# Editing a nanobody against a DUF2249 protein

The target was a DUF2249 domain-containing protein from Ideonella sp.: MTLTTYGTKIDLREIPPRCHHSLVLNTYRLLQVGQSMELIHDQDPSAVYDQLQEHDAGGFFWNCMETAPSVWRGRVVRLEQRSNPAPALPHHPDALHGADA

The starting binder was a nanobody of 122 residues: QVQLVESGGGLVQPGGSLRLSCAASGFIHGPYVTGWYRQAPGKQRELVARFIGSYFKVYADSVKGRFTISGDNAKNTVYLQMNSLKPEDTAVYYCNAVTFSPGGPFDADFYWGQGTQVTVSS

In silico complex, binder last:
């Protein structure tokens, strides 16, 4: 039984470094509140944390550990949004406005 | 059973201070994320402050420099110190906590208190 039925796992060791940022960000944007992604890297993935902080500081929980020599596992959990981006105008809760619905 | 109990709300004049407390019980592990939200009548709930793990604090722009989130692990309590209060801070304030199931990373559990009223009026 796998633990990844609804989770996303990205093995960055198999992906060219130039593709890391877009892959991580695109995957992150697809996470629903409470969902997570796991990153596997051959070095400390702190650059991924920095990238996500640039895009959505405080919108995620980050945990990272080296689980074996040169095997780092980072976990990102999507948290509830700060607020609706357009809360002051007649933004009806059931209206399609903004990207976060 | 997990419970979050807020206290410390009340009526205060503009420029005054209040300290909200959120006592947590029943967690086996965590919570890993704690926070304060507020909701004024007719408005959407908004994040006020969030304490992520023990390493990062987030504040709404409208409260930066005036509000401080903190925790006391020995008492399982999260605080919101609210200084220089303004009428627009009037709302029901809710404590929030997030934990993760021991069996998997995708089973985040969210807990909410029942709220405490803060009224800033002259």
């Amino acid at each position: 039984m796998t633990l990844t039925t609804y989770g996303t796992k990205i093995d960055l060791r198999e992906i060219p470094p130039r593709c890391h940022h877009s892959l991580v960000l695109n995957t992150y944007r697809l996470l629903q509140v409470g969902q997570s992604m796991e990153l596997i890297h051959d070095q400390d993935p702190s650059a991924v944390y920095d990238q996500l902080q640039e895009h959505d500081a405080g919108g995620f929980f980050w945990n990272c550990m080296e689980t074996a020599p040169s095997v780092w596992r980072g976990r990102v959990v999507r948290l509830e949004q700060r607020s609706n981006p357009a809360p002051a105008l007649p933004h009806h809760p059931d209206a399609l406005h903004g990207a976060d619905a | 059973q997990v419970q979050l109990v807020e206290s410390g709300g009340g009526l205060v004049q503009p420029g005054g201070s209040l300290r909200l407390s959120c006592a947590a019980s029943g967690f086996i592990h965590g919570p890993y994320v704690t926070g304060w939200y507020r909701q004024a009548p007719g408005k959407q709930r908004e994040l006020v402050a969030r304490f992520i793990g023990s390493y990062f604090k987030v504040y709404a722009d409208s409260v930066k420099g005036r509000f401080t989130i903190s925790g006391d692990n020995a008492k399982n309590t999260v605080y919101l110190q609210m200084n220089s209060l303004k009428p627009e801070d009037t709302a029901v304030y809710y404590c929030n906590a997030v934990t993760f199931s021991p069996g998997g990373p995708f089973d985040a559990d969210f807990y909410w208190g029942q709220g405490t009223q803060v009224t800033v009026s002259s």

The site centred on the target's Phe61 and Val77, both on strands, and Leu79 in a loop. In the starting design, the binder's CDR1 and CDR2 lay against Phe61 and Leu79, with CDR2 extending to the target's Gly58 loop and a helix carrying Tyr49 and Gln53. CDR3 reached across Phe61 and Val77 toward the target's Val33, Gly34 and Ser36, while the framework met its Glu80 and Arg82. Numbering is sequential along each chain and follows no antibody scheme.

All structures and outcomes here are computational predictions, and none was checked by experiment. A script chose the edits, all in the binder, and each mutant was built on the running best and compared with it.

## Val58 to Tyr

Changing Val58 to Tyr in CDR2 ranked lower than the starting design. The valine had rested against the target's Gly58. The mutant could not be placed on the target with confidence, so there were no new contacts to explain the result. Val58 stayed.

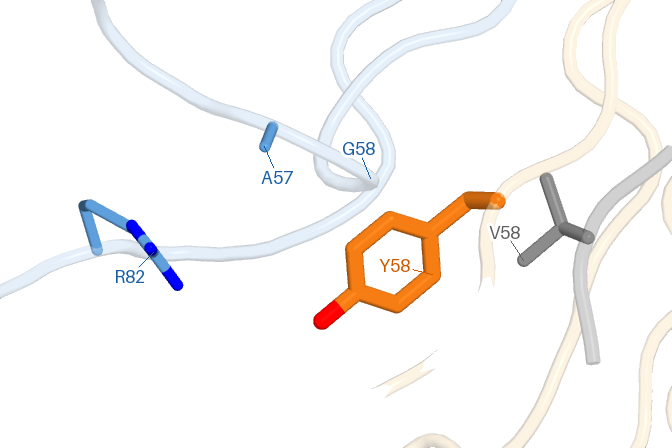
Val58 to Tyr near the target's Ala57, Gly58 and Arg82, with the old side chain gray, the new one orange and the target blue. In every panel, a dashed line is a polar contact in that particular model; the discussion ignores those that don't recur across predictions.

## Tyr32 to Phe, Ile52 to Phe and Gly53 to Gln

This mutant combined Tyr32 to Phe in CDR1 with Ile52 to Phe and Gly53 to Gln in CDR2, and was predicted to destabilize the complex. All three original residues lay by the target's Phe61, Gly53 only marginally, and Ile52 also touched its Gly58 and Leu79. No reliable binding mode emerged. Extra bulk may have crowded Phe61, though no single edit could be blamed. The set was dropped.

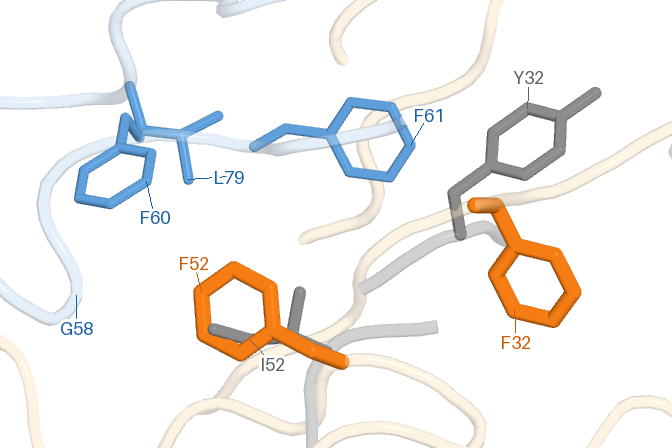
Ile52 to Phe and Tyr32 to Phe, with the target's Gly58, Phe61 and Leu79.

## Pro105 to Asn

Pro105 to Asn, in CDR3, left the ranking about level. The proline had only grazed the target's Arg75, whereas the asparagine formed a backbone hydrogen bond to its Ser36. Elsewhere, the binder's Gln44 lost touch with the target's Asn84, so gain and loss may have cancelled. The starting design remained the running best.

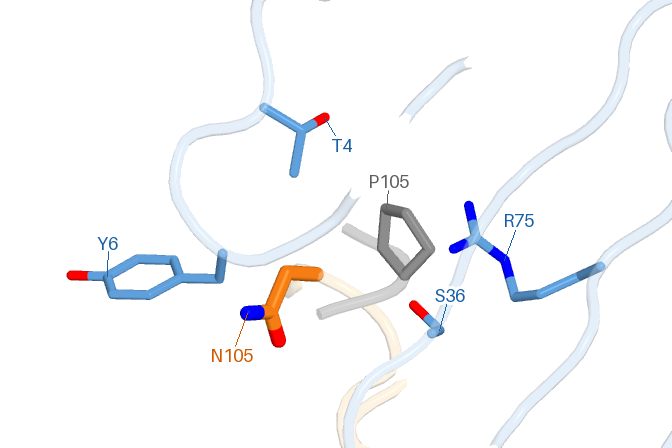
Pro105 to Asn beside the target's Tyr6, Ser36 and Arg75.

## Phe100 to Lys and Phe110 to Tyr

Together, Phe100 to Lys and Phe110 to Tyr in CDR3 were expected to reduce affinity. Phe100 had covered the target's Phe61 and Val77, and Phe110 had leaned on its Val33 and Gly34. The mutant's placement was uncertain. Burying a charge against a hydrophobic patch is usually costly, which makes the lysine a plausible culprit, but it was not tested alone. Neither edit was kept.

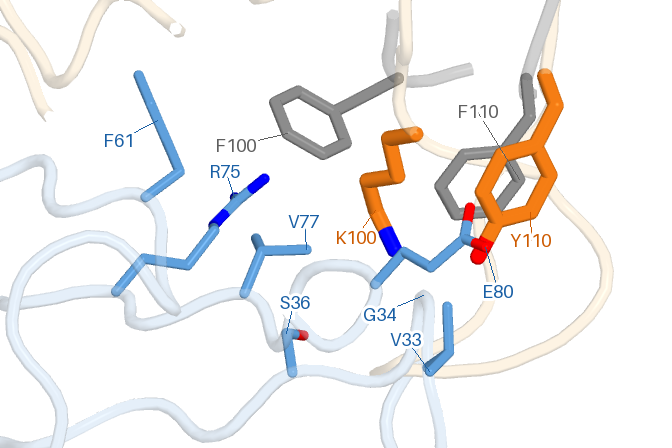
Phe100 to Lys and Phe110 to Tyr, with the target's Val33, Gly34, Phe61 and Val77.

## Pro105 to Asn and Phe106 to Trp

Pairing Pro105 to Asn with Phe106 to Trp ranked higher. Asn105 again made its backbone hydrogen bond to the target's Ser36. Phe106 had lain against the target's Tyr6 and Ser36, but in a shifted pose the tryptophan met Phe61, Asn63 and Arg75.

Since Asn105 alone had changed little, the tryptophan probably drove the gain, perhaps with the asparagine's help. Its broad ring is well suited to lying across both aromatic and arginine side chains. Both edits entered the running best.

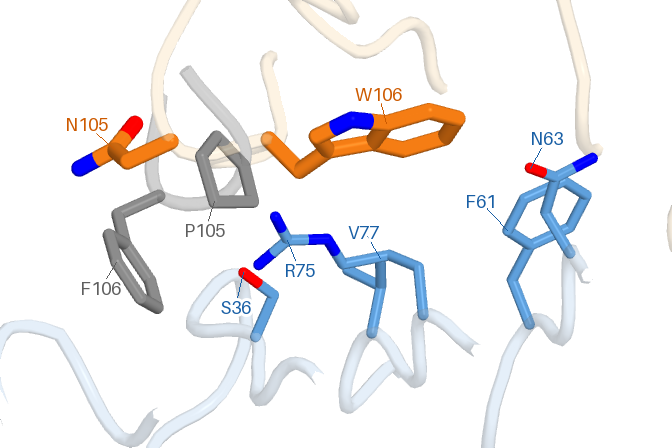
Phe106 to Trp and Pro105 to Asn, with the target's Ser36, Phe61, Asn63 and Arg75.

## Ile52 to Leu, Phe100 to Leu and Asp107 to Glu

Ile52 to Leu, Phe100 to Leu and Asp107 to Glu ranked far lower as a group. Ile52 and Phe100 had both touched the target's Phe61, while Asp107 in CDR3 merely brushed its Gly34, Gln35 and Ser36. No trustworthy complex was found. Each swap kept its broad chemical class, but reshaping two neighbours of Phe61 at once may have spoiled the fit. All three were discarded.

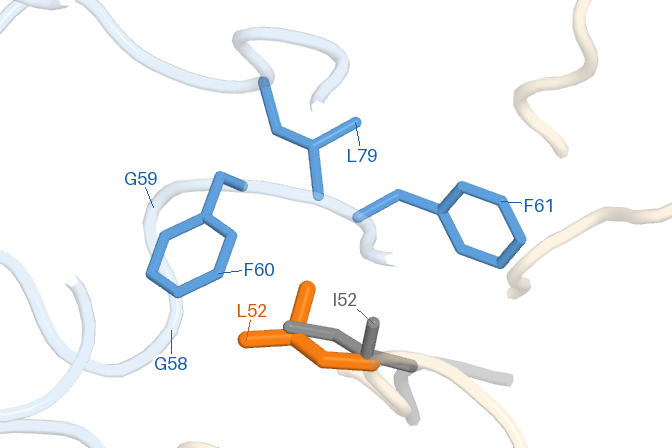
Ile52 to Leu near the target's Gly58, Phe61 and Leu79.

## Tyr55 to Asp and Phe56 to Thr

The CDR2 edits Tyr55 to Asp and Phe56 to Thr were predicted to destabilize the complex. Tyr55 had touched the target's Tyr49 and hydrogen bonded to the backbone of its Trp62, and Phe56 had covered its Ala57 and Gly58. The mutant lacked a dependable docking position. Short polar side chains probably could not match the reach and surface of the rings, which were retained.

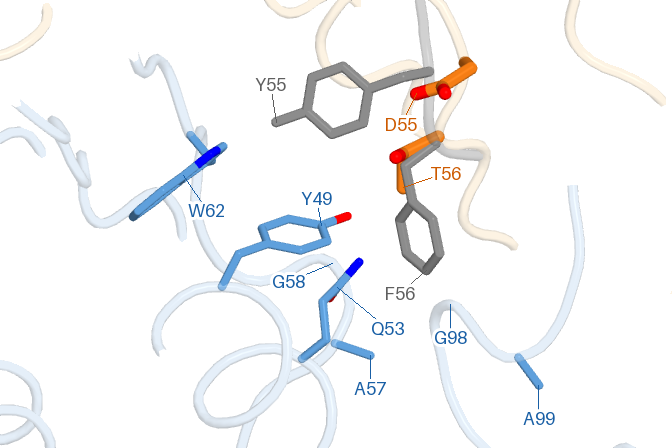
Tyr55 to Asp and Phe56 to Thr, with the target's Tyr49, Ala57, Gly58 and Trp62.

## Val58 to Tyr alongside Asn105 and Trp106

On this background, Val58 to Tyr was expected to enhance affinity. Where valine had reached only the target's Gly58, tyrosine spanned Ala57 and Gly58 and hydrogen bonded to Arg82. The pose shifted, and the binder's Tyr37 gained a hydrogen bond to the target's Glu80, while Ile52 left Leu79.

The same edit had ranked lower in the starting design. The altered CDR3 may have settled the binder into a position where the longer side chain was useful. Tyr58 was carried forward.

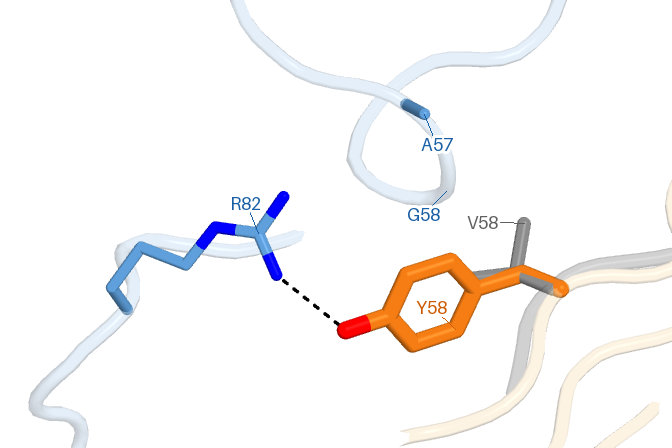
Val58 to Tyr with the target's Ala57, Gly58 and Arg82.

## Phe100 to Ile

On its own, Phe100 to Ile ranked far lower. The ring had bridged the target's Phe61 and Val77, and without it the prediction settled on no convincing arrangement. In this version of CDR3, the smaller, branched side chain may have covered that patch poorly. The running best kept Phe100.

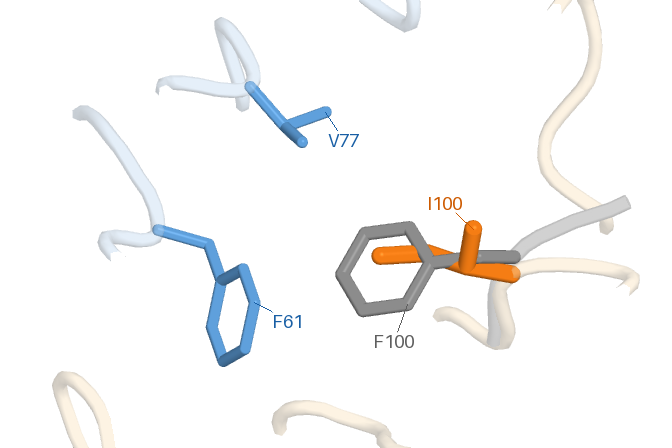
Phe100 to Ile beside the target's Phe61 and Val77.

## Tyr58 to Met and Gly104 to Asn

A mutant carrying Tyr58 to Met and Gly104 to Asn was expected to reduce affinity. Methionine touched the target's Gly58 and Arg82, but gave up tyrosine's contact with Ala57 and its hydrogen bond to Arg82. Position 104 in CDR3 had no steady partner before or after.

As the pose moved, the binder's Ile52 regained Leu79, but Tyr37 lost its hydrogen bond to Glu80 and Trp106 slipped off Phe61 and Asn63. Those losses could account for the result, though either edit might have caused them. Both were rejected.

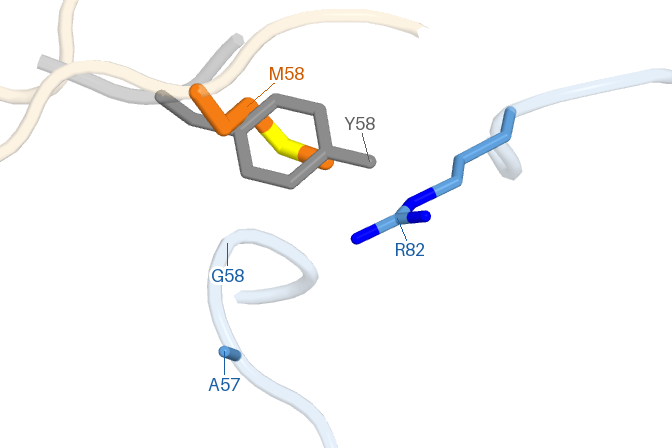
Tyr58 to Met near the target's Ala57, Gly58 and Arg82.

## Ala108 to Pro

Ala108 to Pro in CDR3 was predicted to destabilize the complex severely. The alanine had sat against the target's Gly34, with a hydrogen bond joining their backbones. The mutant could not be docked confidently. Proline has no backbone NH and restricts the chain's shape, and either property could have disrupted that close pairing. Ala108 stayed.

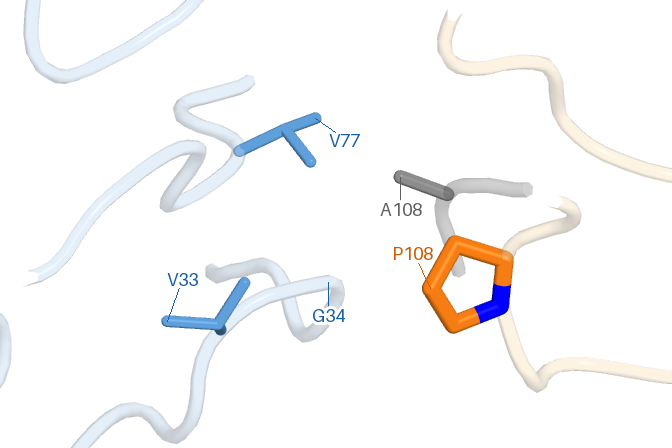
Ala108 to Pro, with the target's Val33, Gly34 and Val77.

## Tyr58 to Pro and Phe100 to Trp

With Tyr58 to Pro and Phe100 to Trp, the design ranked far lower. Tyr58 had engaged the target's Ala57, Gly58 and Arg82, and Phe100 its Phe61 and Val77. No credible placement remained. Proline may have distorted the binder's backbone, or tryptophan may have been too large, and the pairing could not distinguish the two. Neither went forward.

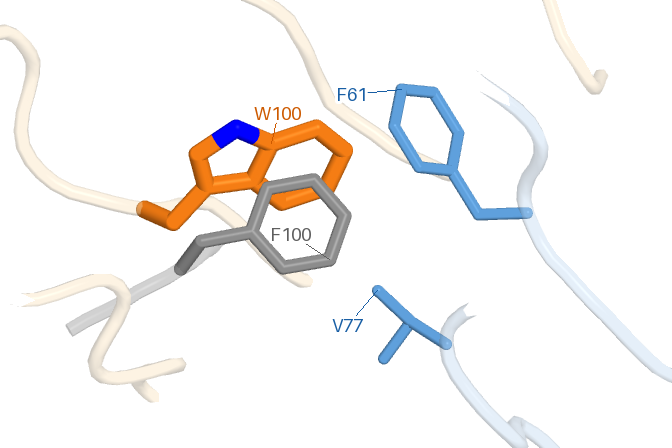
Phe100 to Trp beside the target's Phe61 and Val77.

## Val98 to Ile, Gly104 to Glu and Asp107 to Arg

Three CDR3 edits, Val98 to Ile, Gly104 to Glu and Asp107 to Arg, were together predicted to stabilize the complex. Ile98 touched the target's Leu79, as valine had. Neither Glu104 nor Arg107 held a steady target contact, although Asp107 had skimmed Gly34.

In the shifted pose, the binder's Phe100 also reached Leu79, while Ala108 lost its backbone hydrogen bond to Gly34. Fuller coverage of Leu79 might have helped, but the contacts did not clearly explain the gain. All three edits joined the running best.

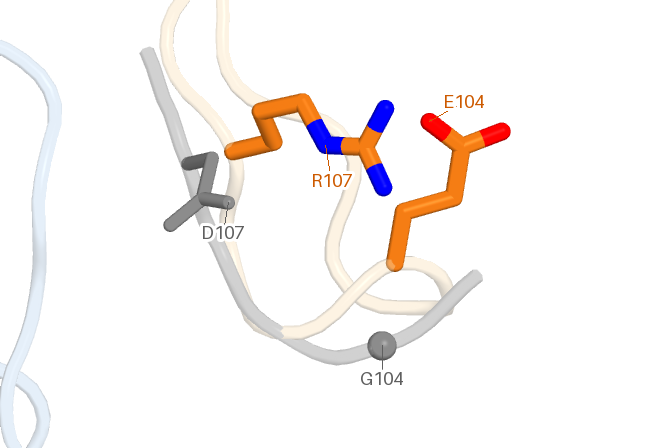
Asp107 to Arg and Gly104 to Glu, with no target residue close enough to be drawn.

## Tyr32 to Asn and Phe100 to Ile

Combining Tyr32 to Asn with Phe100 to Ile ranked higher. Tyr32 had by now no steady target contact, and the asparagine only brushed the target's Phe61. Ile100 kept the phenylalanine's contacts with Phe61 and Val77 but not with Leu79.

The pose shifted again. Backbone hydrogen bonds formed from the binder's Glu104 to the target's Arg75, from Trp106 to Ser36 and from Ala108 to Gly34. Meanwhile Asn105 lost its bond to Ser36, and Trp106 left Phe61.

Ile100 had ranked far lower before, so its value apparently depended on Asn32, the intervening CDR3 edits, or both. Smaller side chains may have let the revised loop sit closer to the target. The pair was adopted.

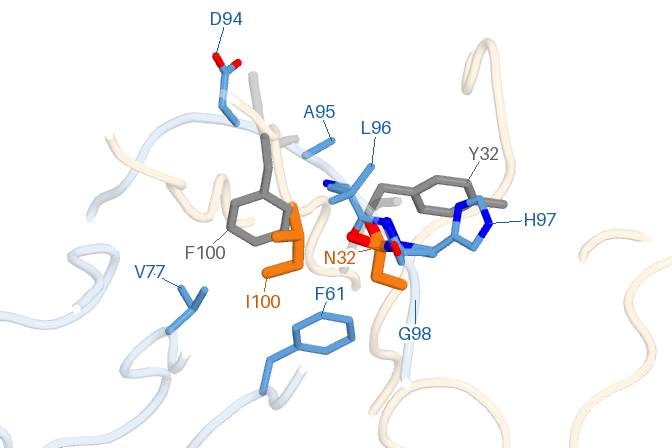
Phe100 to Ile and Tyr32 to Asn, with the target's Phe61, Val77 and residues Asp94 to Gly98.

## Thr99 to Ile

Thr99 to Ile in CDR3 was predicted to leave affinity essentially unchanged. The pose moved, but neither side chain made steady contact with the target, which probably explains the indifference. The running best kept its threonine.

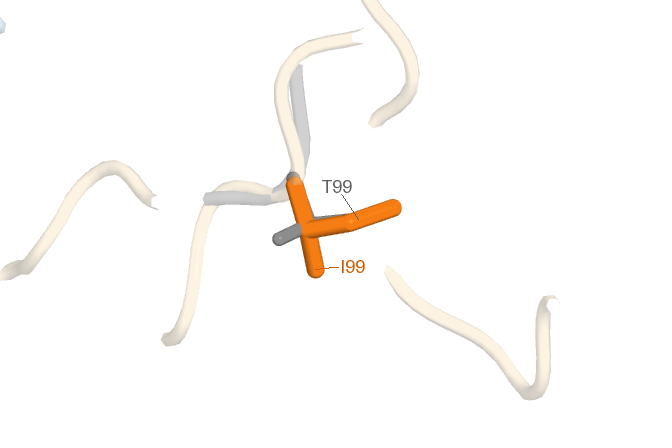
Thr99 to Ile, with no target residue near enough to be drawn.

## Tyr55 to Phe, Trp106 to Ile and Ala108 to Ile

Tyr55 to Phe, Trp106 to Ile and Ala108 to Ile were expected to reduce affinity sharply. Lacking the hydroxyl, Phe55 lost the hydrogen bond to the backbone of the target's Trp62 and only grazed Tyr49. Ile106 kept Arg75 but gave up Ser36, Asn63 and Val77. Ile108 touched Gly34 and Val77 but lost the backbone bond to Gly34.

In the new pose, CDR3 engaged the target's N-terminus. Ile106 and Ile108 paired with the backbones of Thr5 and Leu3, and Arg107 and Asp109 met Thr2. The binder's Glu104 lost its bond to Arg75, and Phe110 left Leu79. The new contacts apparently could not replace the old ones, and the edits were dropped.

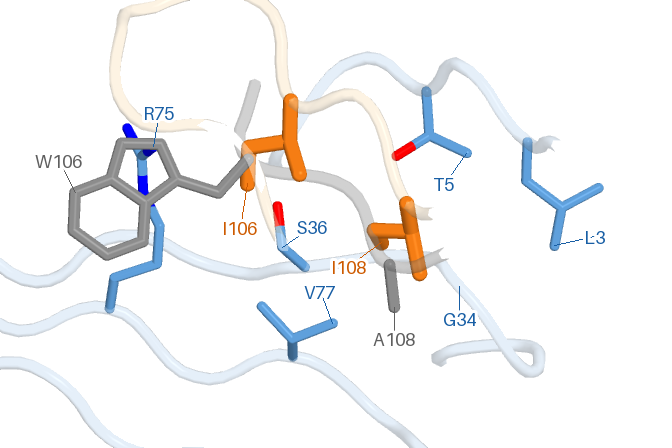
Trp106 to Ile and Ala108 to Ile, with the target's Leu3, Thr5, Gly34, Arg75 and Val77.

## The final design

The best design overall was the mutant that added Asn32 and Ile100: QVQLVESGGGLVQPGGSLRLSCAASGFIHGPNVTGWYRQAPGKQRELVARFIGSYFKYYADSVKGRFTISGDNAKNTVYLQMNSLKPEDTAVYYCNAITISPGENWRADFYWGQGTQVTVSS

It also carried Tyr58, Ile98, Glu104, Asn105, Trp106 and Arg107. It ranked far higher than the start, and its predicted interface was moderately confident.

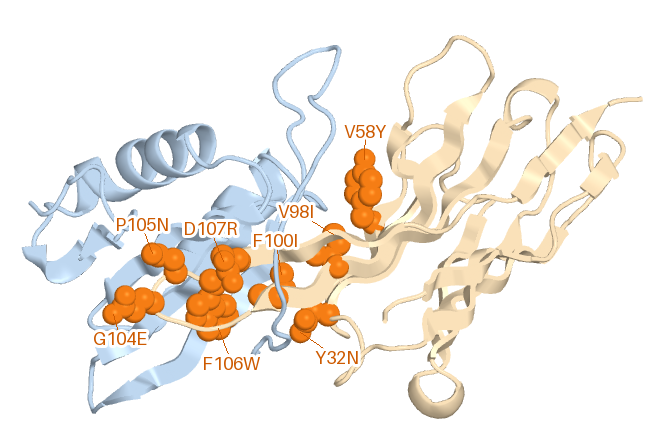
The whole final complex, with the target pale blue, the binder pale orange and the side chains that differ from the start as orange spheres.

## What this target wants from a binder

The predictions favor hydrophobic cover for the target's Phe61, Val77 and Leu79, supplied by the binder's Val33, Ile52, Ile98, Ile100 and Phe110. Position 100 took Phe or Ile depending on its surroundings, while mutants with Lys, Leu or Trp there ranked lower, always alongside other edits.

Around that core, they favor aromatic residues: Trp106 across the target's Asn63, Arg75 and Val77, Phe56 and Tyr58 by its Ala57, and Tyr55 hydrogen bonding to the backbone of its Trp62. The binder's Tyr37 and Arg50, never edited, provided polar partners for the target's Glu80. CDR3 appears to benefit from backbone hydrogen bonds to the target's Gly34, Ser36 and Arg75, with a small residue at position 108.

The results argue against proline at 108, against replacing the CDR2 rings with short polar residues, and against trading the central contacts for the target's N-terminus. They also favor retesting an edit once the rest of the binder has changed, since Tyr58 and Ile100 each ranked lower in one setting and belonged to a higher-ranking design in another.